Redesigning an antibody Fv against a MarR-family regulator

The surface this antibody covered was a helix running into a short loop, with parts of other helices alongside. It offered exposed backbone and a few hydrophobic side chains, bordered by charged residues. The target was a DNA-binding transcriptional regulator of the MarR family from Actinomycetes. All structures and outcomes here were computational predictions, and none was tested experimentally.

Target sequence: MLVTLGDNHLLVKGGRLPVVPSRSGPDRADRPDAQTYASSLAFLSSQIGARSAELFADRLSGLGMSPREFAVLSNLDNSRQPLNQQAIAEALGMHRNNVVALVDALEDKGWLRRHRASDDRRAFTLRPTAAGLRVLRRAHGIVADLDAVLAADLSDTQVTQLRNLLLDVAAHLGLAAGVHPHLAARRRR

Starting Fv, numbered sequentially along each chain: VH: EVQLVESGGGLVQPGGSLRLSCAASGFDVDQYGMHWVRQAPGKGLEWVASINLLLDITSYADSVKGRFTISADTSKNTAYLQMNSLRAEDTAVYYCARLPLGDGDDVEPRDYWGQGTLVTVSS VL: DIQMTQSPSSLSASVGDRVTITCRASQSISNNLAWYQQKPGKAPKLLIYSASSLQSGVPSRFSGSRSGTDFTLTISSLQPEDFATYYCQQFSFRTFRFTFGQGTKVEIK

This is the structural model for those sequences.
């Protein structure tokens, strides 16, 4: 999942967002005056990022999955090596105690399993279960559908342009490409 | 403005059949779990059946398994409860609901309920 | 199957009293427990989700807690509008099944 503007572990605290004047139709002549803060790139990016995070969390809730749980399962699925809880905490930029709670929740759902390393009683490696991988695949479908929702009024060319512009801005700001917002908050440049 | 509207309740004889409908608006039924919960007169709440199209799961309480079938029609945005082989103990107000799946850390979960439809199974 | 034992089945209390209702799960359910309020003739209404998280719009006198498999709903200072029946409800990801407790009717003396 691509990184958004949020610098919190979760963007879903739910504060009201400032209202952006809506377009009255597809014609660009009806857009907000460029002189107002409602059309500023910083304000728009903040509003769109917060809304996207809300939509993502809401859509994932249909699976009974949180964005943090998605991040853990995705990280485990993308790794060639078994990861322990410390490695997940570092990858997600989270305090270890919060990762323990997430791993507990995922294990209770039957989506991952702790496996004790035989040479270190305190070391657990983490593996997604078959059920966890199945739910993660469904979650990836939600990500793809969300892009279609966000870009419903855009052509394929416009989507490509927007993606490239957002990637350029993210690179300039030092955000990690292809990393959940939690991981981006940990990585400094 | 999420709304759930039940219909199809009524009086039916033991052994009969009835189909309840739950028309949803304000969300798509294929994005969340849909549930039927019943309450017999003077009694507590009893979960009946659930469908989650995202997870491709249906589930039933033991008391109705084999007799009731939950389904959904995404083109009409409606969930259904087909009730067969009805018994006197199936007499209840039937609620359609969208219920949280437990974890709410990321987005505050919300419950949505219809007003209920009465099913009376009586000779 | 997970059984939920809710107690008491009913209670009487005065306005201003602290009221405590408990649910005990027959096995671990993590924080997958919700509390609902139902008034006569009305649909249930969610109060507490994830064992201890307060739903928006629910007065702060309501709280939930967990100790192992024991879950508690507390009303810190009972108000006249709190006359209702309260239900705990759990969800199991392993079976995809829901279970309500038997209910606790709260009456003002």
């Amino acid at each position: 999942m691509l990184v958004t503007l949020g610098d919190n572990h979760l963007l879903v605290k739910g504060g009201r967002l400032p209202v952006v004047p809506s377009r009255s139709g597809p014609d660009r002549a009806d857009r907000p005056d460029a002189q107002t803060y409602a059309s500023s790139l910083a304000f728009l990016s903040s509003q769109i990022g917060a809304r996207s995070a809300e939509l993502f969390a809401d859509r994932l809730s249909g699976l009974g999955m949180s964005p943090r749980e998605f991040a853990v399962l995705s990280n485990l699925d993308n790794s060639r090596q078994p990861l322990n809880q410390q490695a997940i905490a570092e990858a997600l930029g989270m305090h270890r105690n919060n990762v323990v709670a997430l791993v507990d929740a995922l294990e209770d759902k039957g989506w991952l399993r702790r496996h004790r390393a035989s040479d270190d009683r305190r070391a657990f490696t983490l593996r997604p279960t078959a059920a966890g991988l199945r739910v993660l695949r469904r979650a990836h479908g939600i990500v793809a559908d969300l892009d279609a929702v966000l870009a419903a009024d855009l052509s394929d060319t416009q989507v490509t342009q927007l993606r490239n512009l957002l990637l350029d801005v993210a690179a300039h700001l030092g955000l990690a490409a292809g990393v959940h917002p939690h991981l981006a908050a940990r990585r400094r440049r | 403005e999420v709304q759930l509207v039940e219909s199809g309740g009524g009086l039916v004889q033991p052994g009969g059949s009835l189909r309840l409908s739950c028309a949803a608006s304000g969300f798509d039924v294929d994005q969340y779990g849909m549930h039927w919960v019943r309450q017999a007169p003077g009694k507590g709440l009893e979960w009946v059946a659930s469908i989650n199209l995202l997870l491709d799961i249906t589930s039933y309480a033991d008391s109705v398994k084999g007799r009731f079938t939950i389904s959904a029609d995404t083109s009409k945005n409606t969930a259904y409860l087909q009730m067969n082989s009805l018994r006197a103990e199936d007499t209840a107000v039937y609620y359609c609901a969208r219920l949280p799946l437990g974890d709410g850390d990321d987005v505050e979960p919300r419950d949505y309920w219809g007003q209920g439809t009465l099913v009376t199974v009586s000779s | 199957d997970i059984q939920m034992t809710q107690s008491p089945s009913s209670l009487s209390a005065s306005v201003g009293d602290r009221v405590t209702i408990t649910c005990r799960a027959s096995q671990s359910i993590s924080n997958n427990l919700a509390w609902y309020q139902q008034k006569p003739g009305k649909a249930p209404k969610l109060l507490i989700y994830s064992a201890s998280s307060l739903q928006s719009g629910v007065p702060s006198r309501f709280s939930g807690s967990r100790s192992g498999t024991d879950f508690t709903l507390t009303i810190s200072s009972l108000q006249p509008e709190d006359f209702a029946t309260y239900y705990c409800q759990q969800f199991s990801f392993r079976t995809f099944r829901f279970t309500f407790g038997q209910g606790t009717k709260v009456e003002i003396k």

At the start, the heavy chain lay across target A57 to P67 and reached R138, while the light chain met target G64, D108, K109 and W111. Each candidate was made from the best design so far, the parent, and compared with it.

The first candidate carried light-chain I29R, at a CDR-L1 position with no steady target contact. The replacement likely made the Fv a tighter binder, and it became the parent. The arginine made no steady contact either, but the pose shifted and light-chain R94 gained a hydrogen bond to the backbone of target D108. The benefit may therefore have been indirect.

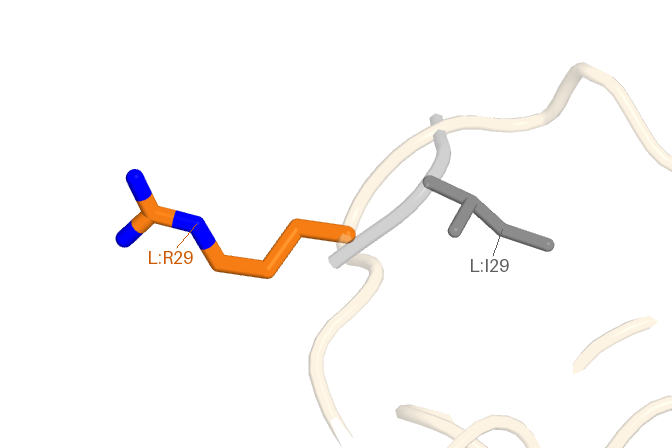
Light-chain I29R, with no target residue near enough to draw; close-ups show old side chains in gray, new ones in orange and target residues in blue. The close-ups each come from a single predicted structure, whose polar contacts are dashed; the text goes by what most predictions agree on, which may be fewer bonds.

Next came heavy-chain Q31I with light-chain F93I and R97K. Q31 had hydrogen-bonded to target R59, F93 had rested against target G64, K109 and W111, and R97 had no steady contact. Together they shifted predicted binding unfavorably, and the parent stayed. I31 only grazed the target, I93 no longer reached G64, and light-chain S30 lost its hydrogen bond to target D108. No single replacement could be blamed.

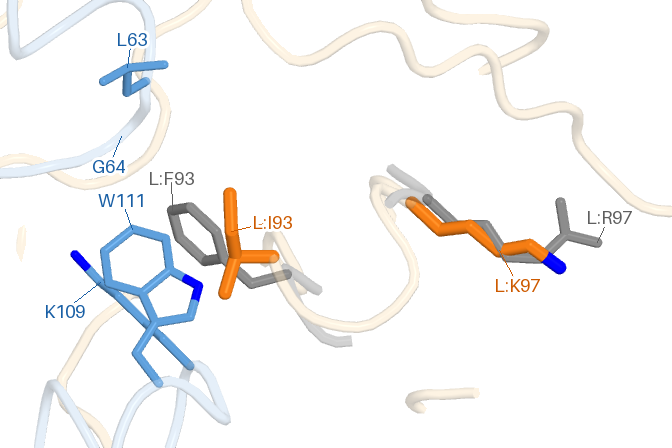
Light-chain F93I and R97K, with target L63, G64, K109 and W111.

Heavy-chain D28S, L101I and G102T followed. Of the old residues, only L101 in CDR-H3 had a steady contact, with target G64. Predicted binding went up, and all three were carried forward. I101 kept that contact, and T102 added packing against target S61 and G64, plausibly filling space that glycine had left empty. In the shifted pose, heavy-chain R98 and D103 formed salt bridges with target D58 and K109, respectively.

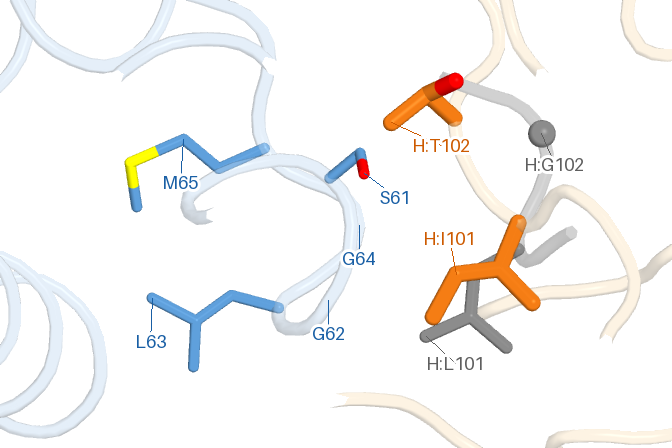
Heavy-chain L101I and G102T, with target S61 through M65.

Heavy-chain Q31S and V107Y were combined with light-chain F93Y. Q31 had lain against target R59, V107 against A57 and P67, and F93 against K109 and W111. There was reason to expect binding neither stronger nor weaker, so the parent was retained. Y107 hydrogen-bonded to target D58 and Y93 to the backbone of target L63, while S31 made only glancing contact. The new bonds may merely have repaid the cost of taking hydroxyls out of water.

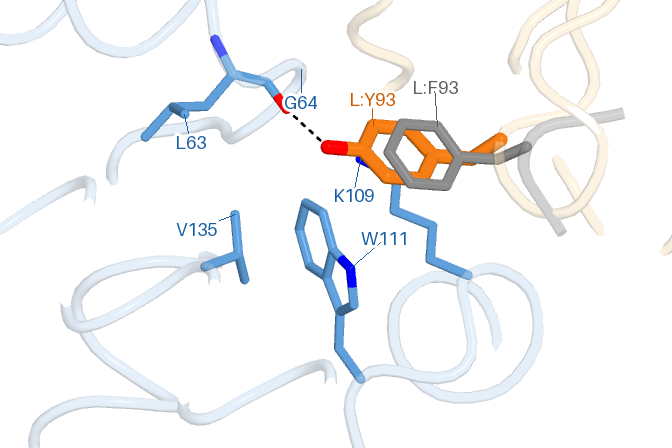
Light-chain F93Y, with target L63, G64, K109, W111 and V135.

Another candidate joined heavy-chain L54Y, L55G and I101A. Both CDR-H2 leucines had packed against target L63, the backbone of L54 had bonded to target R138, and I101 had covered G64. This Fv was predicted to grip the target far worse and was dropped. It had no reliable pose from which to read contacts. Enlarging one hydrophobic side chain while cutting back two others probably spoiled the fit around the loop.

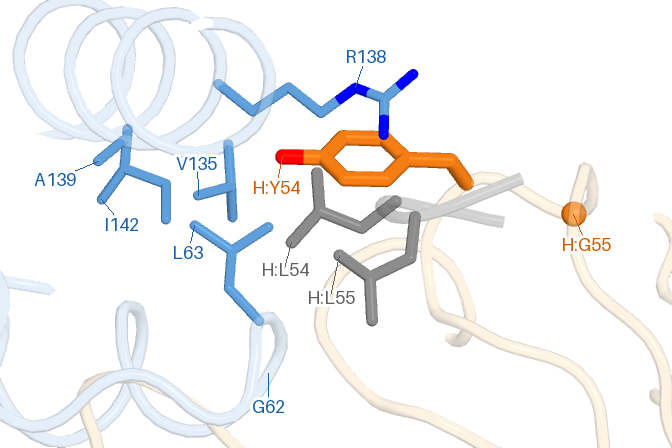
Heavy-chain L54Y and L55G laid onto the parent's pose, with target G62, L63, V135, R138, A139 and I142.

Heavy-chain Q31S returned, now with heavy-chain E108N and light-chain T95K. Q31 had leaned on target R59, and the other two had no steady contacts. The set likely made a tighter binder and became the parent. S31 brushed target R59 and G62, N108 brushed L2 and T4, and K95 made no steady contact. As the pose moved, light-chain F93 regained target G64 and heavy-chain D103 lost its salt bridge. These contacts did not clearly explain the gain.

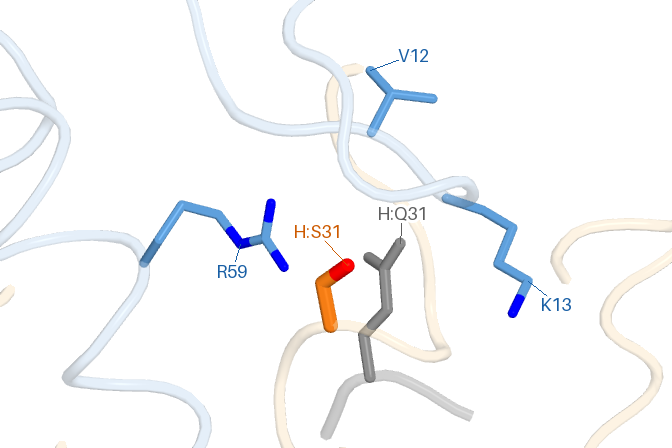
Heavy-chain Q31S, with target V12, K13 and R59.

Heavy-chain D106N was then tried with light-chain R29K and F93L. D106 had packed against target R68 and bonded to its backbone. R29 by now formed salt bridges with target D104, E107 and D108, despite the like charge of R114 nearby, and F93 touched G64, K109 and W111. Modelled binding shifted unfavorably, and the parent stood. L93 kept the same partners, but N106 left R68, K29 lost its contacts, and heavy-chain R98 parted from target D58. Lysine may have been unable to span several carboxylates as arginine's broad guanidinium could, though this was not isolated.

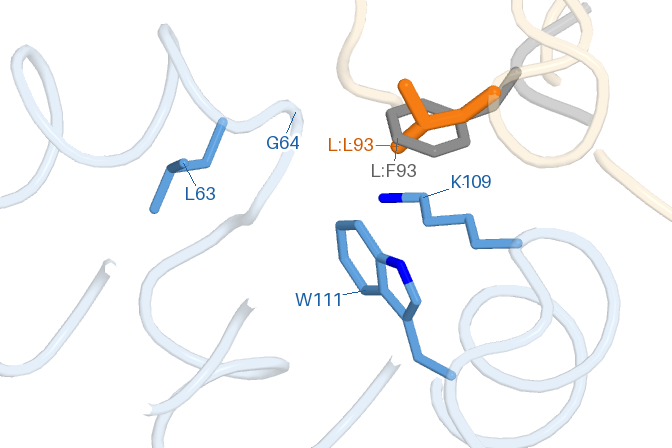
Light-chain F93L, with target L63, G64, K109 and W111.

Heavy-chain S28N altered a CDR-H1 residue with no steady target contact. Predicted binding stayed flat, and the serine was kept. The asparagine also found no partner, suggesting that this position mattered little to the interface. Light-chain F93 slipped off target G64 at no evident cost.

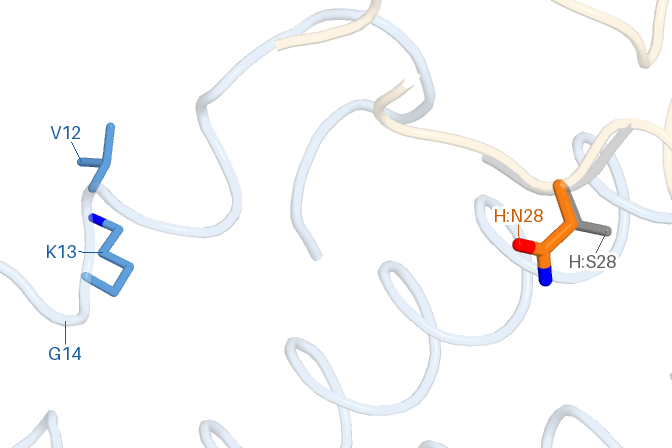
Heavy-chain S28N, with target V12, K13 and G14.

Heavy-chain L54E and I101L came with light-chain F93Y. L54 had contacted target G62, L63 and R138, I101 had touched G64, and F93 had met G64, K109 and W111. Binding was expected to be much weaker, and the candidate was discarded. No dependable pose emerged. A carboxylate against hydrophobic target L63 was a plausible cause, even with R138 close by. Both candidates that replaced L54 fared very poorly, but both also changed I101.

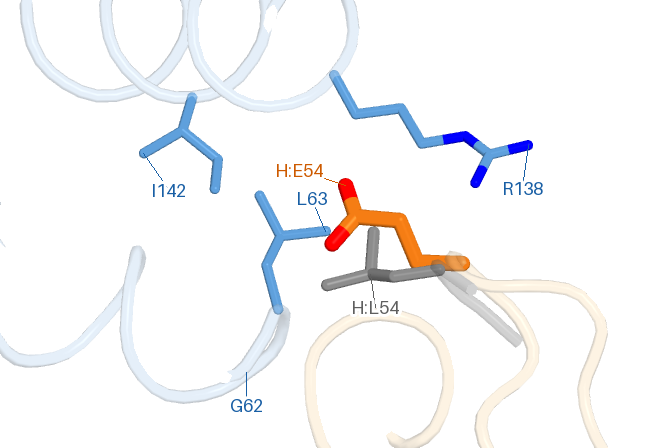
Heavy-chain L54E laid onto the parent's pose, with target G62, L63, R138 and I142.

Heavy-chain N52G replaced a CDR-H2 asparagine that had hydrogen-bonded to the backbone of target G62. The Fv was predicted to grip worse, so N52 stayed. Glycine made no steady contact, and the pose shifted. As a lone replacement, it gave good reason to think that the amide helped anchor the target's exposed backbone, although added loop flexibility could also have contributed.

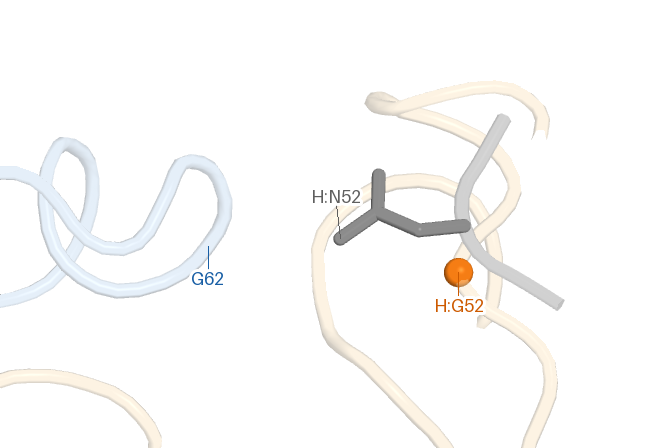
Heavy-chain N52G, with target G62.

Heavy-chain I101L, T102G and R110K all fell in CDR-H3. I101 had covered target G64, T102 had bonded to the S61 backbone and packed along G64, M65 and S66, and R110 had touched T4. They likely made a looser binder and were not adopted. L101 still reached G64, but G102 and K110 had no steady contacts. Losing threonine's hydroxyl and methyl seemed the likeliest cost, given how much of the loop it had held.

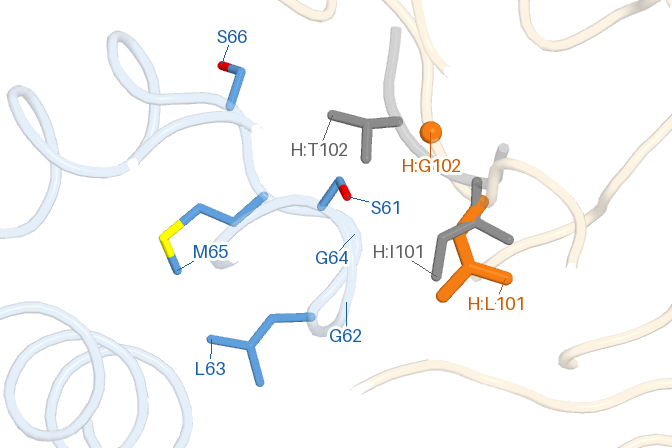
Heavy-chain I101L and T102G, with target S61 through S66.

Heavy-chain F27L, D30N and R110I were tried together. Only R110 had made steady contact, with target T4. Computed binding shifted unfavorably, leaving the parent in place. I110 left T4 and just grazed target D58, while L27 and N30 stayed clear of the target. The pose moved, perhaps because the two CDR-H1 replacements reshaped their loop, but the contacts did not settle the cause.

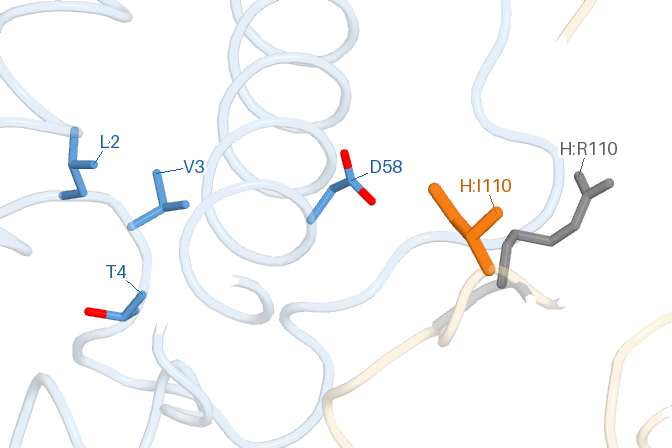
Heavy-chain R110I, with target L2, V3, T4 and D58.

Heavy-chain S31Q and T102G, with light-chain R29I, restored three starting residues. S31 had skimmed target R59 and G62, T102 had held S61 and G64 to S66, and R29 had engaged the acidic patch. Predicted binding went down, and the reversions were rejected. Q31 settled against R59, but G102 scarcely reached G64, I29 had no steady contact, and heavy-chain D106 lost target R68. This fitted useful roles for T102 and R29 without separating them.

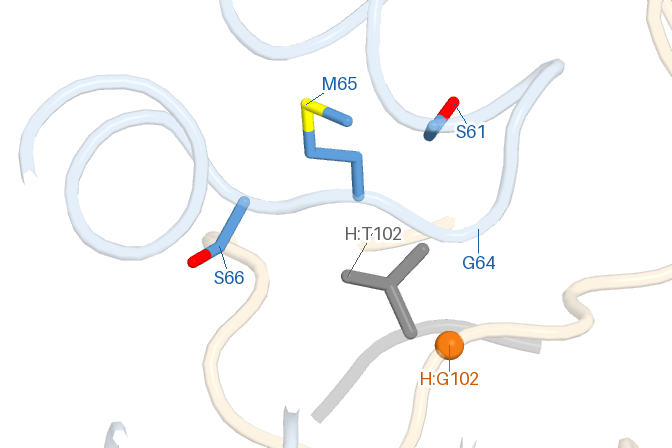
Heavy-chain T102G, with target S61, G64, M65 and S66.

Heavy-chain P109E changed a CDR-H3 proline with no steady target contact. Binding was expected to be neither stronger nor weaker, and the parent was kept. The glutamate lay against target S61 but gained no salt bridge, which may explain why the added contact brought little.

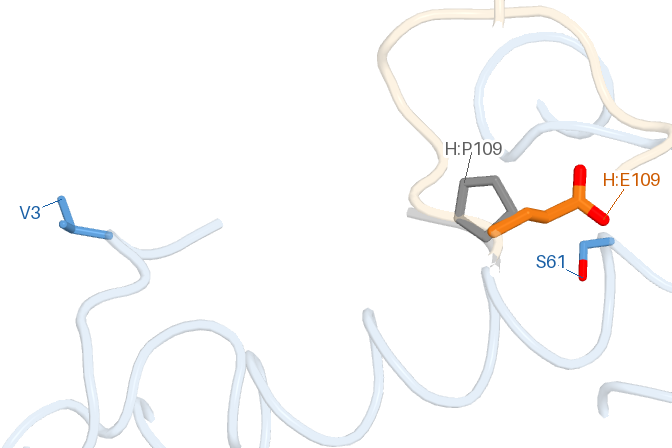
Heavy-chain P109E, with target V3 and S61.

Heavy-chain R110K was tested alone, at the residue that had packed against target T4. The Fv was predicted to grip about the same, and the arginine stayed. Lysine lost the T4 contact, which thus appeared dispensable. That pointed to positions 101 and 102 as the source of the earlier loss with I101L, T102G and R110K.

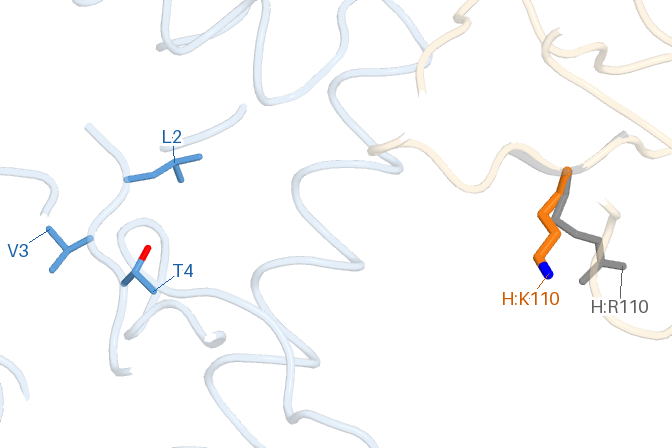
Heavy-chain R110K, with target L2, V3 and T4.

The best design overall was the sixth candidate, carrying heavy-chain D28S, Q31S, L101I, G102T and E108N and light-chain I29R and T95K. It was predicted to bind far better than the starting Fv, with a confidently modelled interface.

Final sequence: VH: EVQLVESGGGLVQPGGSLRLSCAASGFSVDSYGMHWVRQAPGKGLEWVASINLLLDITSYADSVKGRFTISADTSKNTAYLQMNSLRAEDTAVYYCARLPITDGDDVNPRDYWGQGTLVTVSS VL: DIQMTQSPSSLSASVGDRVTITCRASQSRSNNLAWYQQKPGKAPKLLIYSASSLQSGVPSRFSGSRSGTDFTLTISSLQPEDFATYYCQQFSFRKFRFTFGQGTKVEIK

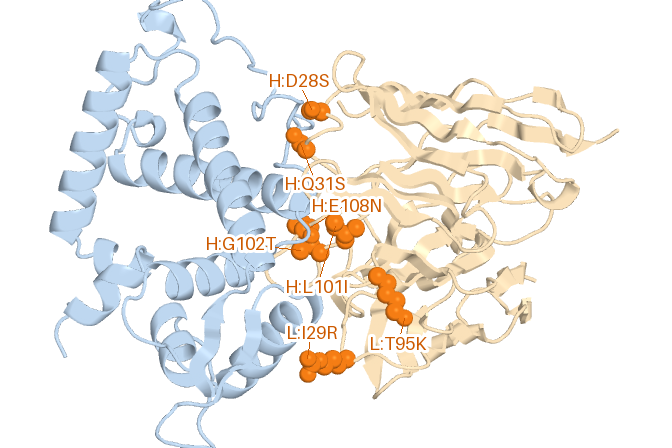
The whole final complex, with the target in pale blue, the Fv in pale orange and side chains that differ from the start as orange spheres.

The predictions favored a binder that fitted closely around the target's S61 to S66 segment. That meant an amide at heavy-chain 52 for the G62 backbone, leucines at 54 and 55 against L63, a branched hydrophobic residue at 101 over G64, and threonine at 102 for the S61 backbone. Around this center, they favored complementary charge: heavy-chain R98 for target D58, heavy-chain D105 and D106 near target R68, and light-chain R29 for target D104, E107 and D108. An aromatic residue at light-chain 93 appeared to suit target K109 and W111, while heavy-chain 28, 109 and 110 tolerated the single replacements tried.

The predictions argued against glycine at heavy-chain 52 or 102, a bulky or charged residue at 54, and cutting back the hydrophobic side chains at 55 and 101. Of these cautions, only the one at 52 rested on a replacement made alone.